Q: The target is a bacterial four helix bundle protein: MQKSSFEDLQVLQLAEKLADMIWDIVISWSYFEKDTLGKQIIHSVDSIGANIAEGAGRHNYQNNQRFVKIARGSLHETKYWLKRAYSHKLMTNEQLNRLEPIINDLSPKLNAYLNYLDKAAKTQRKNDH

The starting design is an 82-residue minibinder: SEEEKEKKLREEYKAAAYKRALRTLSFIFQFKINEVEEENAANGLGPGGDGAPSEEQYNALFQEFVDQFNARAKEIDEQLDQ

Where do they meet?

A: Binder helix 1 lies along the target's helices, from Tyr31 and Lys34, past Trp23 and the acidic Glu16, Asp20 and Asp46, to a nonpolar patch of Leu9, Leu12, Ala53 and Ala56. Binder helix 2 covers target Trp23 and Ile27. All structures and outcomes here are computed predictions, not measurements.

Q: Each step is compared with the baseline, the best design so far. What do E12D, A17M and R20I do in helix 1?

A: They are predicted to be very harmful. In the baseline, binder Glu12 pairs with target Lys39, Ala17 rests on target Trp23, and Arg20 forms salt bridges with target Asp20 and Asp46. The variant has no reliable placement. Losing a positive charge beside those acids is a plausible cause, but no swap is isolated.

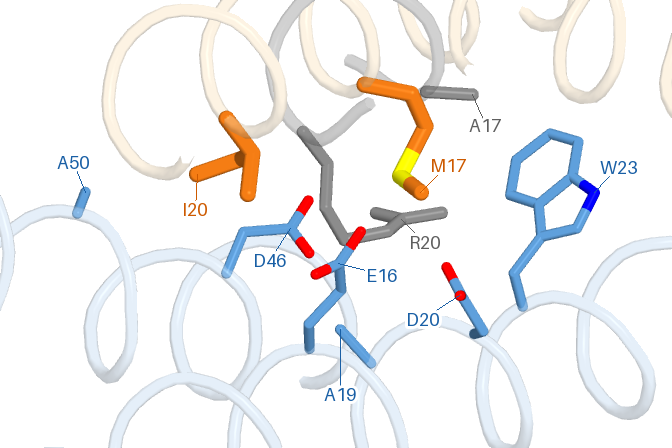
R20I and A17M near target Glu16, Asp20, Trp23 and Asp46, with old side chains gray, new ones orange and target residues blue. These views use one predicted model apiece and draw its polar contacts as dashes; only those that persist from model to model count as bonds in the text.

Q: What about L80Y, near the end of helix 2?

A: This swap is predicted to diminish binding sharply. Binder Leu80 lies against target Trp23 and Ile27, and with tyrosine the binder's position becomes uncertain. A larger ring with a polar tip may fit that nonpolar spot poorly.

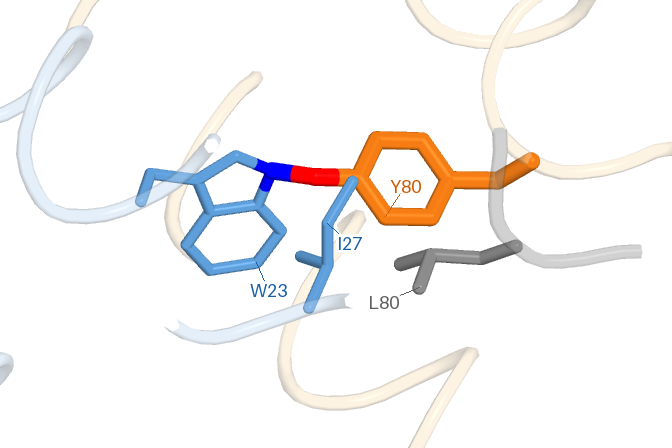
L80Y beside target Trp23 and Ile27.

Q: And L80Y together with E38D in helix 1?

A: The predicted effect is strongly negative. Binder Glu38 hydrogen-bonds to target Gln2, whereas neither the shorter Asp38 nor Tyr80 keeps a lasting contact. Binder Lys5 does pick up target Tyr31. Given its result alone, L80Y could account for the loss.

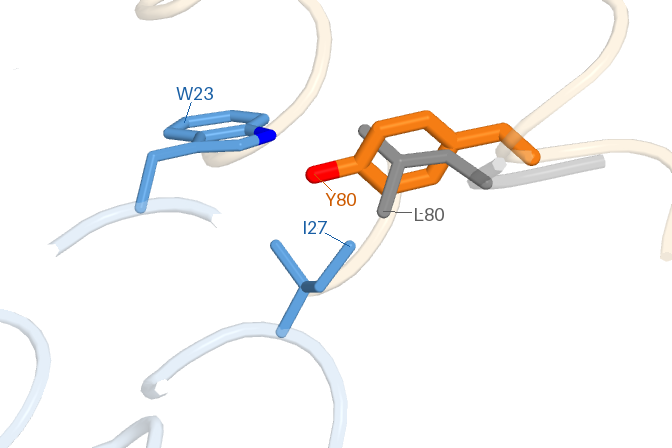
L80Y, from the variant also carrying E38D, with target Trp23 and Ile27.

Q: How does Y13D fare in helix 1?

A: It is computed to be highly unfavorable. Binder Tyr13 nestles against target Val26, Lys34 and Ile42 and hydrogen-bonds to the backbone of Lys34 and Lys39. No dependable complex emerges with aspartate, which is probably too short and too charged to replace the ring.

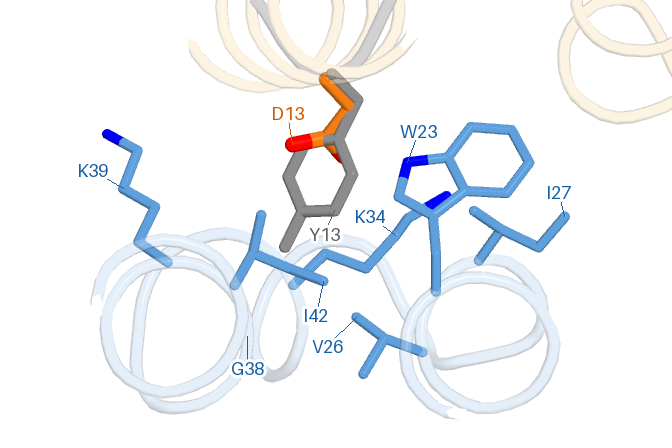
Y13D laid onto the earlier design's pose, among target Val26, Lys34, Lys39 and Ile42.

Q: And Y13F at the same position?

A: That variant is predicted to bind more weakly, though the drop is smaller. Binder Phe13 still meets target Val26 and Lys34, and adds Gly38 and a backbone hydrogen bond to Trp23. It loses target Ile42 and the bonds to the Lys34 and Lys39 backbone. Since only the hydroxyl is removed, both ring and hydroxyl appear to matter.

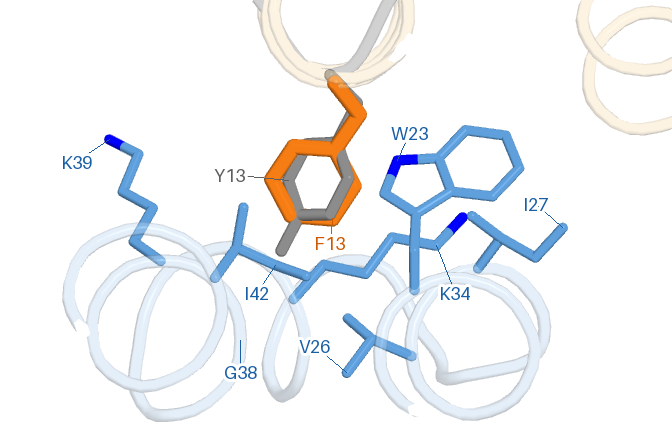
Y13F among target Trp23, Val26, Lys34, Gly38 and Lys39.

Q: What comes of F27M and N34H in helix 1, with L80F?

A: Together they are predicted to diminish binding greatly. Binder Phe27 spans target Asp8, Leu9, Leu12, Ala53 and Ala56, while methionine misses the alanines. Binder His34 loses the asparagine's faint contact with target Ser5, and Phe80 only grazes target Trp23 and leaves Ile27. Packing thins in separate places, so the blame may be shared.

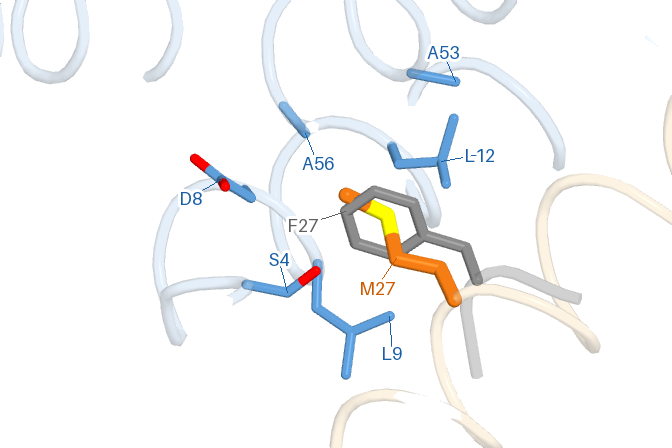
F27M with target Asp8, Leu9, Leu12, Ala53 and Ala56.

Q: What about A16I, F31H and E35Q, all in helix 1?

A: This step is predicted to be helpful, and all three swaps enter the baseline. Binder Ile16 sits against target Ile42, which alanine only brushes. Binder His31 keeps target Leu9, gives up Phe6 and hydrogen-bonds to the backbone of Ser5, as a phenylalanine ring cannot. Binder position 35 has no stable contact either way. Salt bridges also shift: binder Arg20 trades target Asp46 for Glu16, and binder Arg23 takes up Asp46. No single swap can be credited.

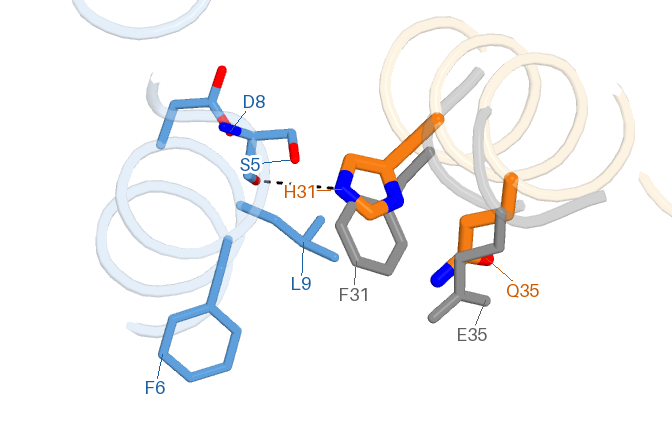
F31H and E35Q, shown with target Ser5, Phe6, Asp8 and Leu9.

Q: On that baseline, what does F27I do?

A: The design is predicted to bind far more weakly. Binder Ile27 retains target Leu12 and Ala53 but loses Asp8, Leu9 and Ala56, and binder Arg23 loses its salt bridge to target Glu16. A short, branched side chain apparently cannot cover the patch as the flat ring does.

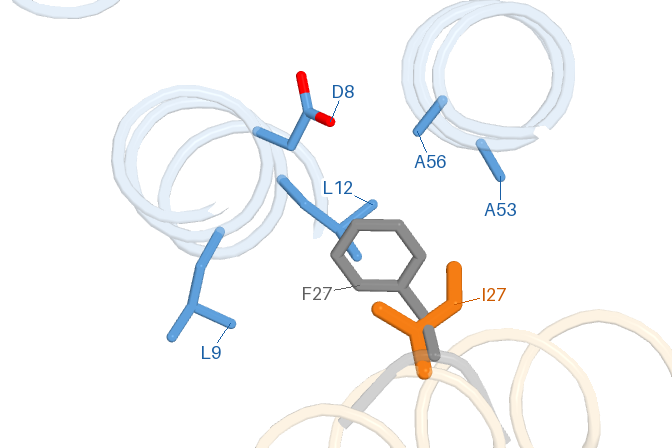
F27I with target Asp8, Leu9, Leu12, Ala53 and Ala56.

Q: And I16L?

A: It is predicted to boost binding and is carried forward. Local packing does not explain this, since binder Leu16 only skims target Ile42 and Asp46, where isoleucine lies against Ile42. Target Asp46 switches its salt bridge from binder Arg23 back to Arg20, so the benefit may be indirect.

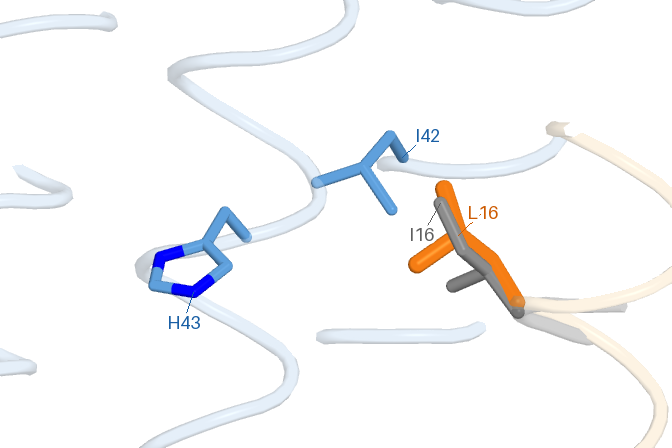
I16L near target Ile42 and His43.

Q: What happens with L16T and E38A, plus Q79Y in helix 2?

A: The combination is computed to be very unfavorable. Binder Thr16 hydrogen-bonds to target Trp23 and contacts Ile42, while binder Tyr79 replaces glutamine's hydrogen bond to Trp23 with packing against target Trp23 and Asp24. Binder position 38 is unengaged before and after. The salt bridges from binder Glu12 to target Lys39 and binder Arg20 to target Glu16 disappear, which may outweigh the new contacts.

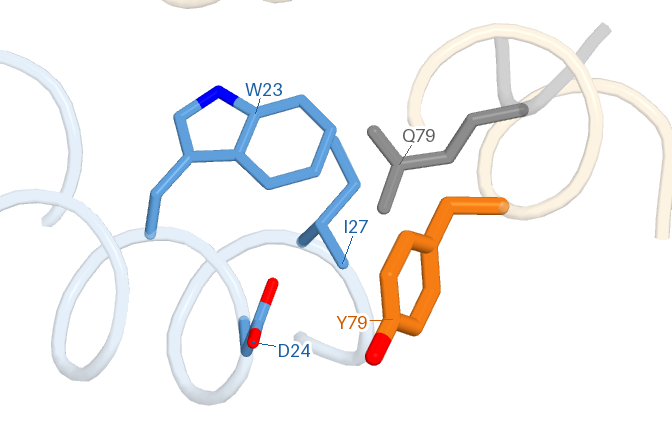
Q79Y beside target Trp23, Asp24 and Ile27.

Q: How about H31V with N34S?

A: The pair is predicted to be harmless but no real gain, so the baseline stays. Binder His31 touches target Ser4 and Leu9, whereas valine just reaches Leu9. Binder Ser34 drops faint contacts with target Lys3 and Ser4, and binder Leu16 settles onto target Ile42. This edge of the interface seems tolerant.

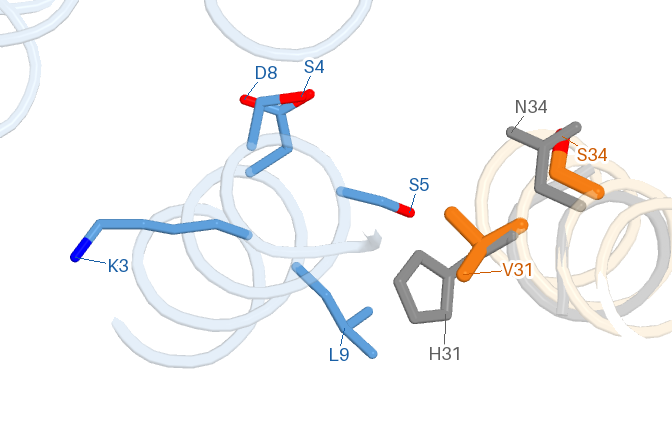
H31V and N34S near target Lys3, Ser4 and Leu9.

Q: What does A17P do?

A: Its predicted effect is negative and large. Proline touches target Trp23 just as alanine does, but it lacks the backbone NH that a helix needs and probably distorts helix 1. In keeping with that, binder Tyr13 rearranges its contacts, Lys5 leaves target Tyr31, and Glu12 loses its salt bridge to target Lys39.

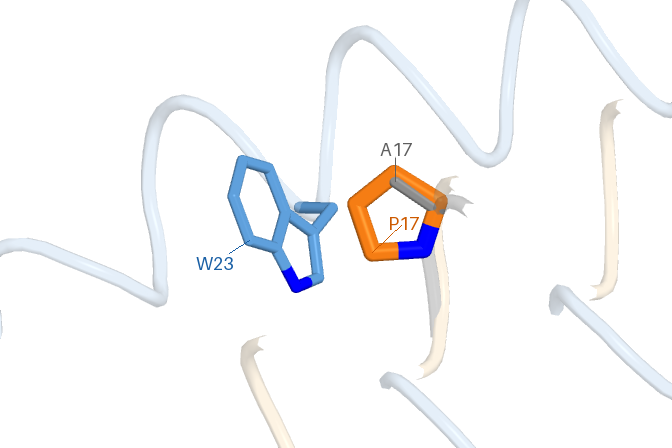
A17P beside target Trp23, with the old binder laid onto the new pose.

Q: And L9M in helix 1, with Y13F and Q79L?

A: These are predicted to be severely harmful. In the baseline, binder Leu9 lies on target Tyr31, Lys34 and Asp35, Tyr13 hydrogen-bonds to the target's Lys34 backbone, and Gln79 to target Trp23. The variant cannot be placed with confidence. Phenylalanine and leucine side chains cannot make those bonds, which may contribute, though each swap's share is unknown.

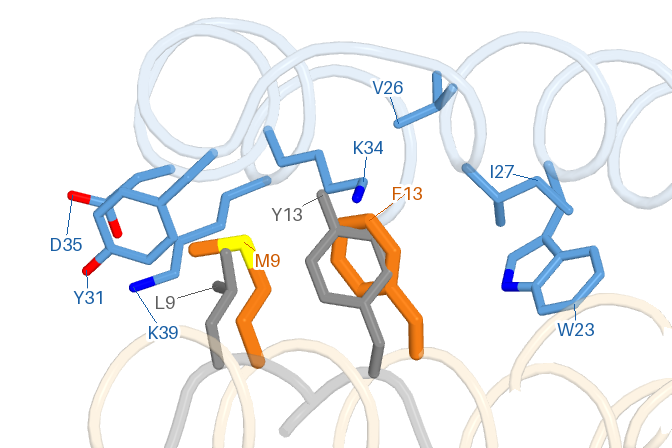
Y13F and L9M with target Trp23, Val26, Tyr31, Lys34 and Asp35.

Q: What about E12K, Y13H and A17V?

A: This variant is predicted to bind much more weakly, and it yields no trustworthy arrangement. Any explanation is therefore tentative: binder Lys12 could repel target Lys39, the glutamate's partner, His13 may not fill tyrosine's place by target Val26 and Lys34, and Val17 could crowd target Trp23.

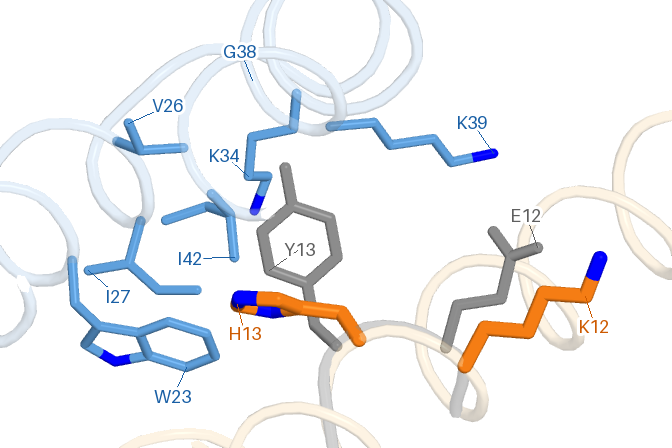
Y13H and E12K laid onto the earlier design's pose, near target Trp23, Val26, Lys34 and Lys39.

Q: How do E2D, at the start of helix 1, and A17G fare?

A: The predicted effect is positive, and both join the baseline. Binder position 2 makes no persistent contact with either residue. Gly17 touches target Trp23 more lightly than alanine, while binder Ile76 gains packing against that ring and binder Arg20 against target Asp20. Glycine usually costs helix stability, but here it may let its neighbors close in. Neither swap is tested alone.

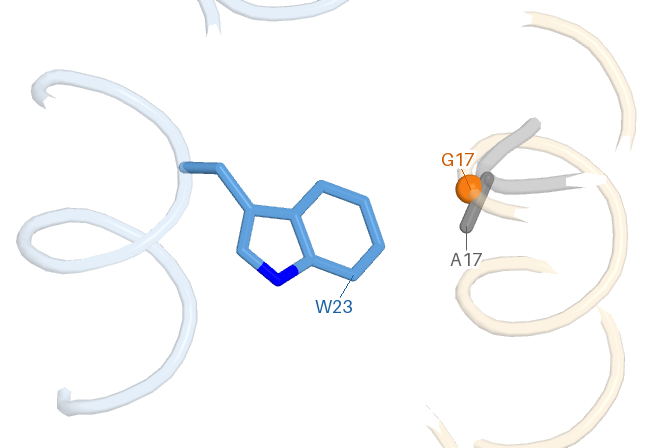
A17G beside target Trp23.

Q: What follows from L9N and H31L, with R72G in helix 2?

A: They are predicted to diminish binding substantially. Binder Asn9 keeps target Tyr31 but loses Lys34 and Asp35. Binder Leu31 stays on target Leu9 without the hydrogen bond that histidine makes to target Asp8 in this baseline. Gly72 loses arginine's glancing contacts with target Asp20 and Trp23 and may loosen helix 2. Binder Arg23 also slips off target Gly49 and Ala53, so several causes are possible.

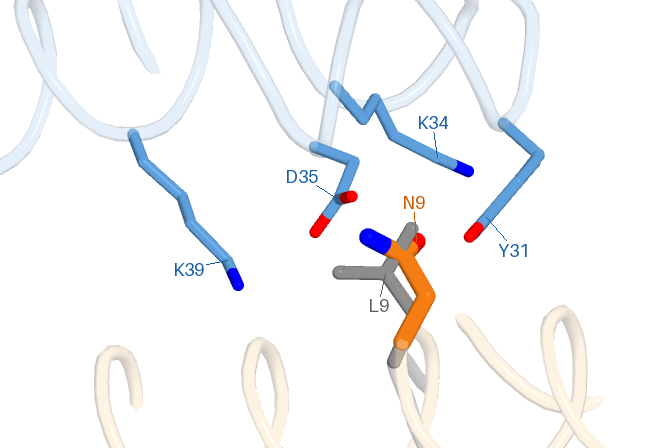
L9N with target Tyr31, Lys34, Asp35 and Lys39.

Q: And T24I, F27M and N34Q in helix 1?

A: That step is computed to be unfavorable. Binder Ile24 exchanges threonine's hydrogen bond to target Glu16 for added packing on Leu12 and Gln13, and binder Met27 loses target Leu9 and Ala56. Binder Gln34 gains a hydrogen bond to the target's Ser4 backbone, and Arg72 a salt bridge to target Asp20, but these apparently do not compensate.

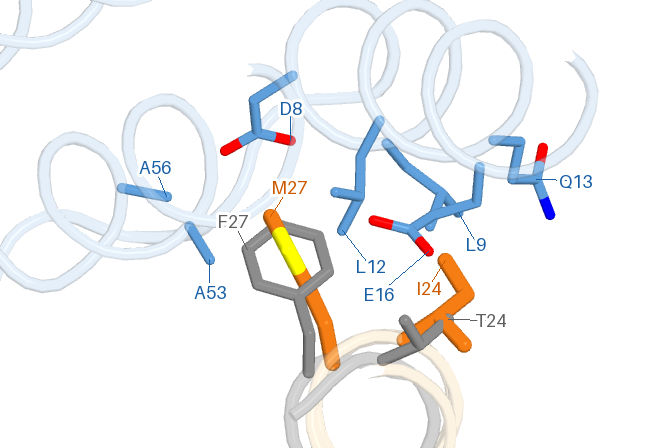
F27M and T24I near target Leu9, Leu12, Gln13, Glu16 and Ala56.

Q: Which design is best overall?

A: The one carrying E2D, A16L, A17G, F31H and E35Q relative to the start. It is predicted to bind far more tightly than the starting design, with a confidently modelled interface.

Its sequence is: SDEEKEKKLREEYKALGYKRALRTLSFIFQHKINQVEEENAANGLGPGGDGAPSEEQYNALFQEFVDQFNARAKEIDEQLDQ

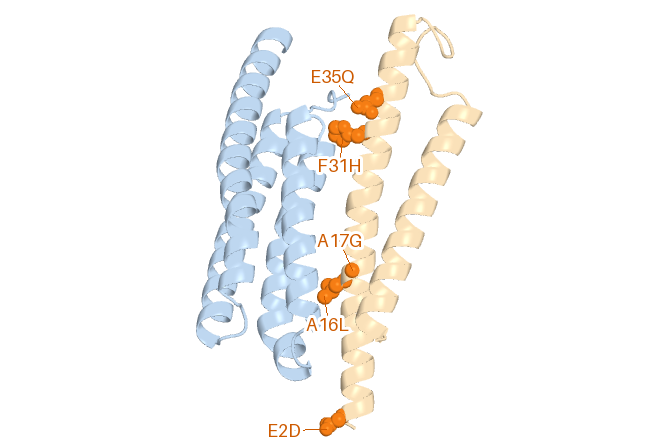
The whole final complex, with the target pale blue, the binder pale orange and side chains that differ from the start as orange spheres.

Q: So what does this target want from a binder?

A: The predictions favor aromatic anchors on helix 1: binder Tyr13, with its ring on target Trp23, Val26 and Lys34 and its hydroxyl available to the target's backbone, and binder Phe27, spread over the leucine and alanine patch. Between them, binder Arg20, Arg23 and Thr24 offer positive charge and hydrogen bonds around target Glu16, Asp20 and Asp46. Binder Leu9 covers target Tyr31, and Glu12 pairs with target Lys39, although none of these supporting residues is changed alone.

Around target Trp23, the predictions favor a tiny residue at binder position 17, with aliphatic Ile76 and Leu80 and a hydrogen-bonding Gln79. Leucine is preferred to isoleucine at binder position 16, while positions 31 and 34 appear more forgiving. They argue against trimming either anchor, putting proline in the middle of helix 1 or placing an aromatic ring at position 80, and, less certainly, against giving up the salt bridges.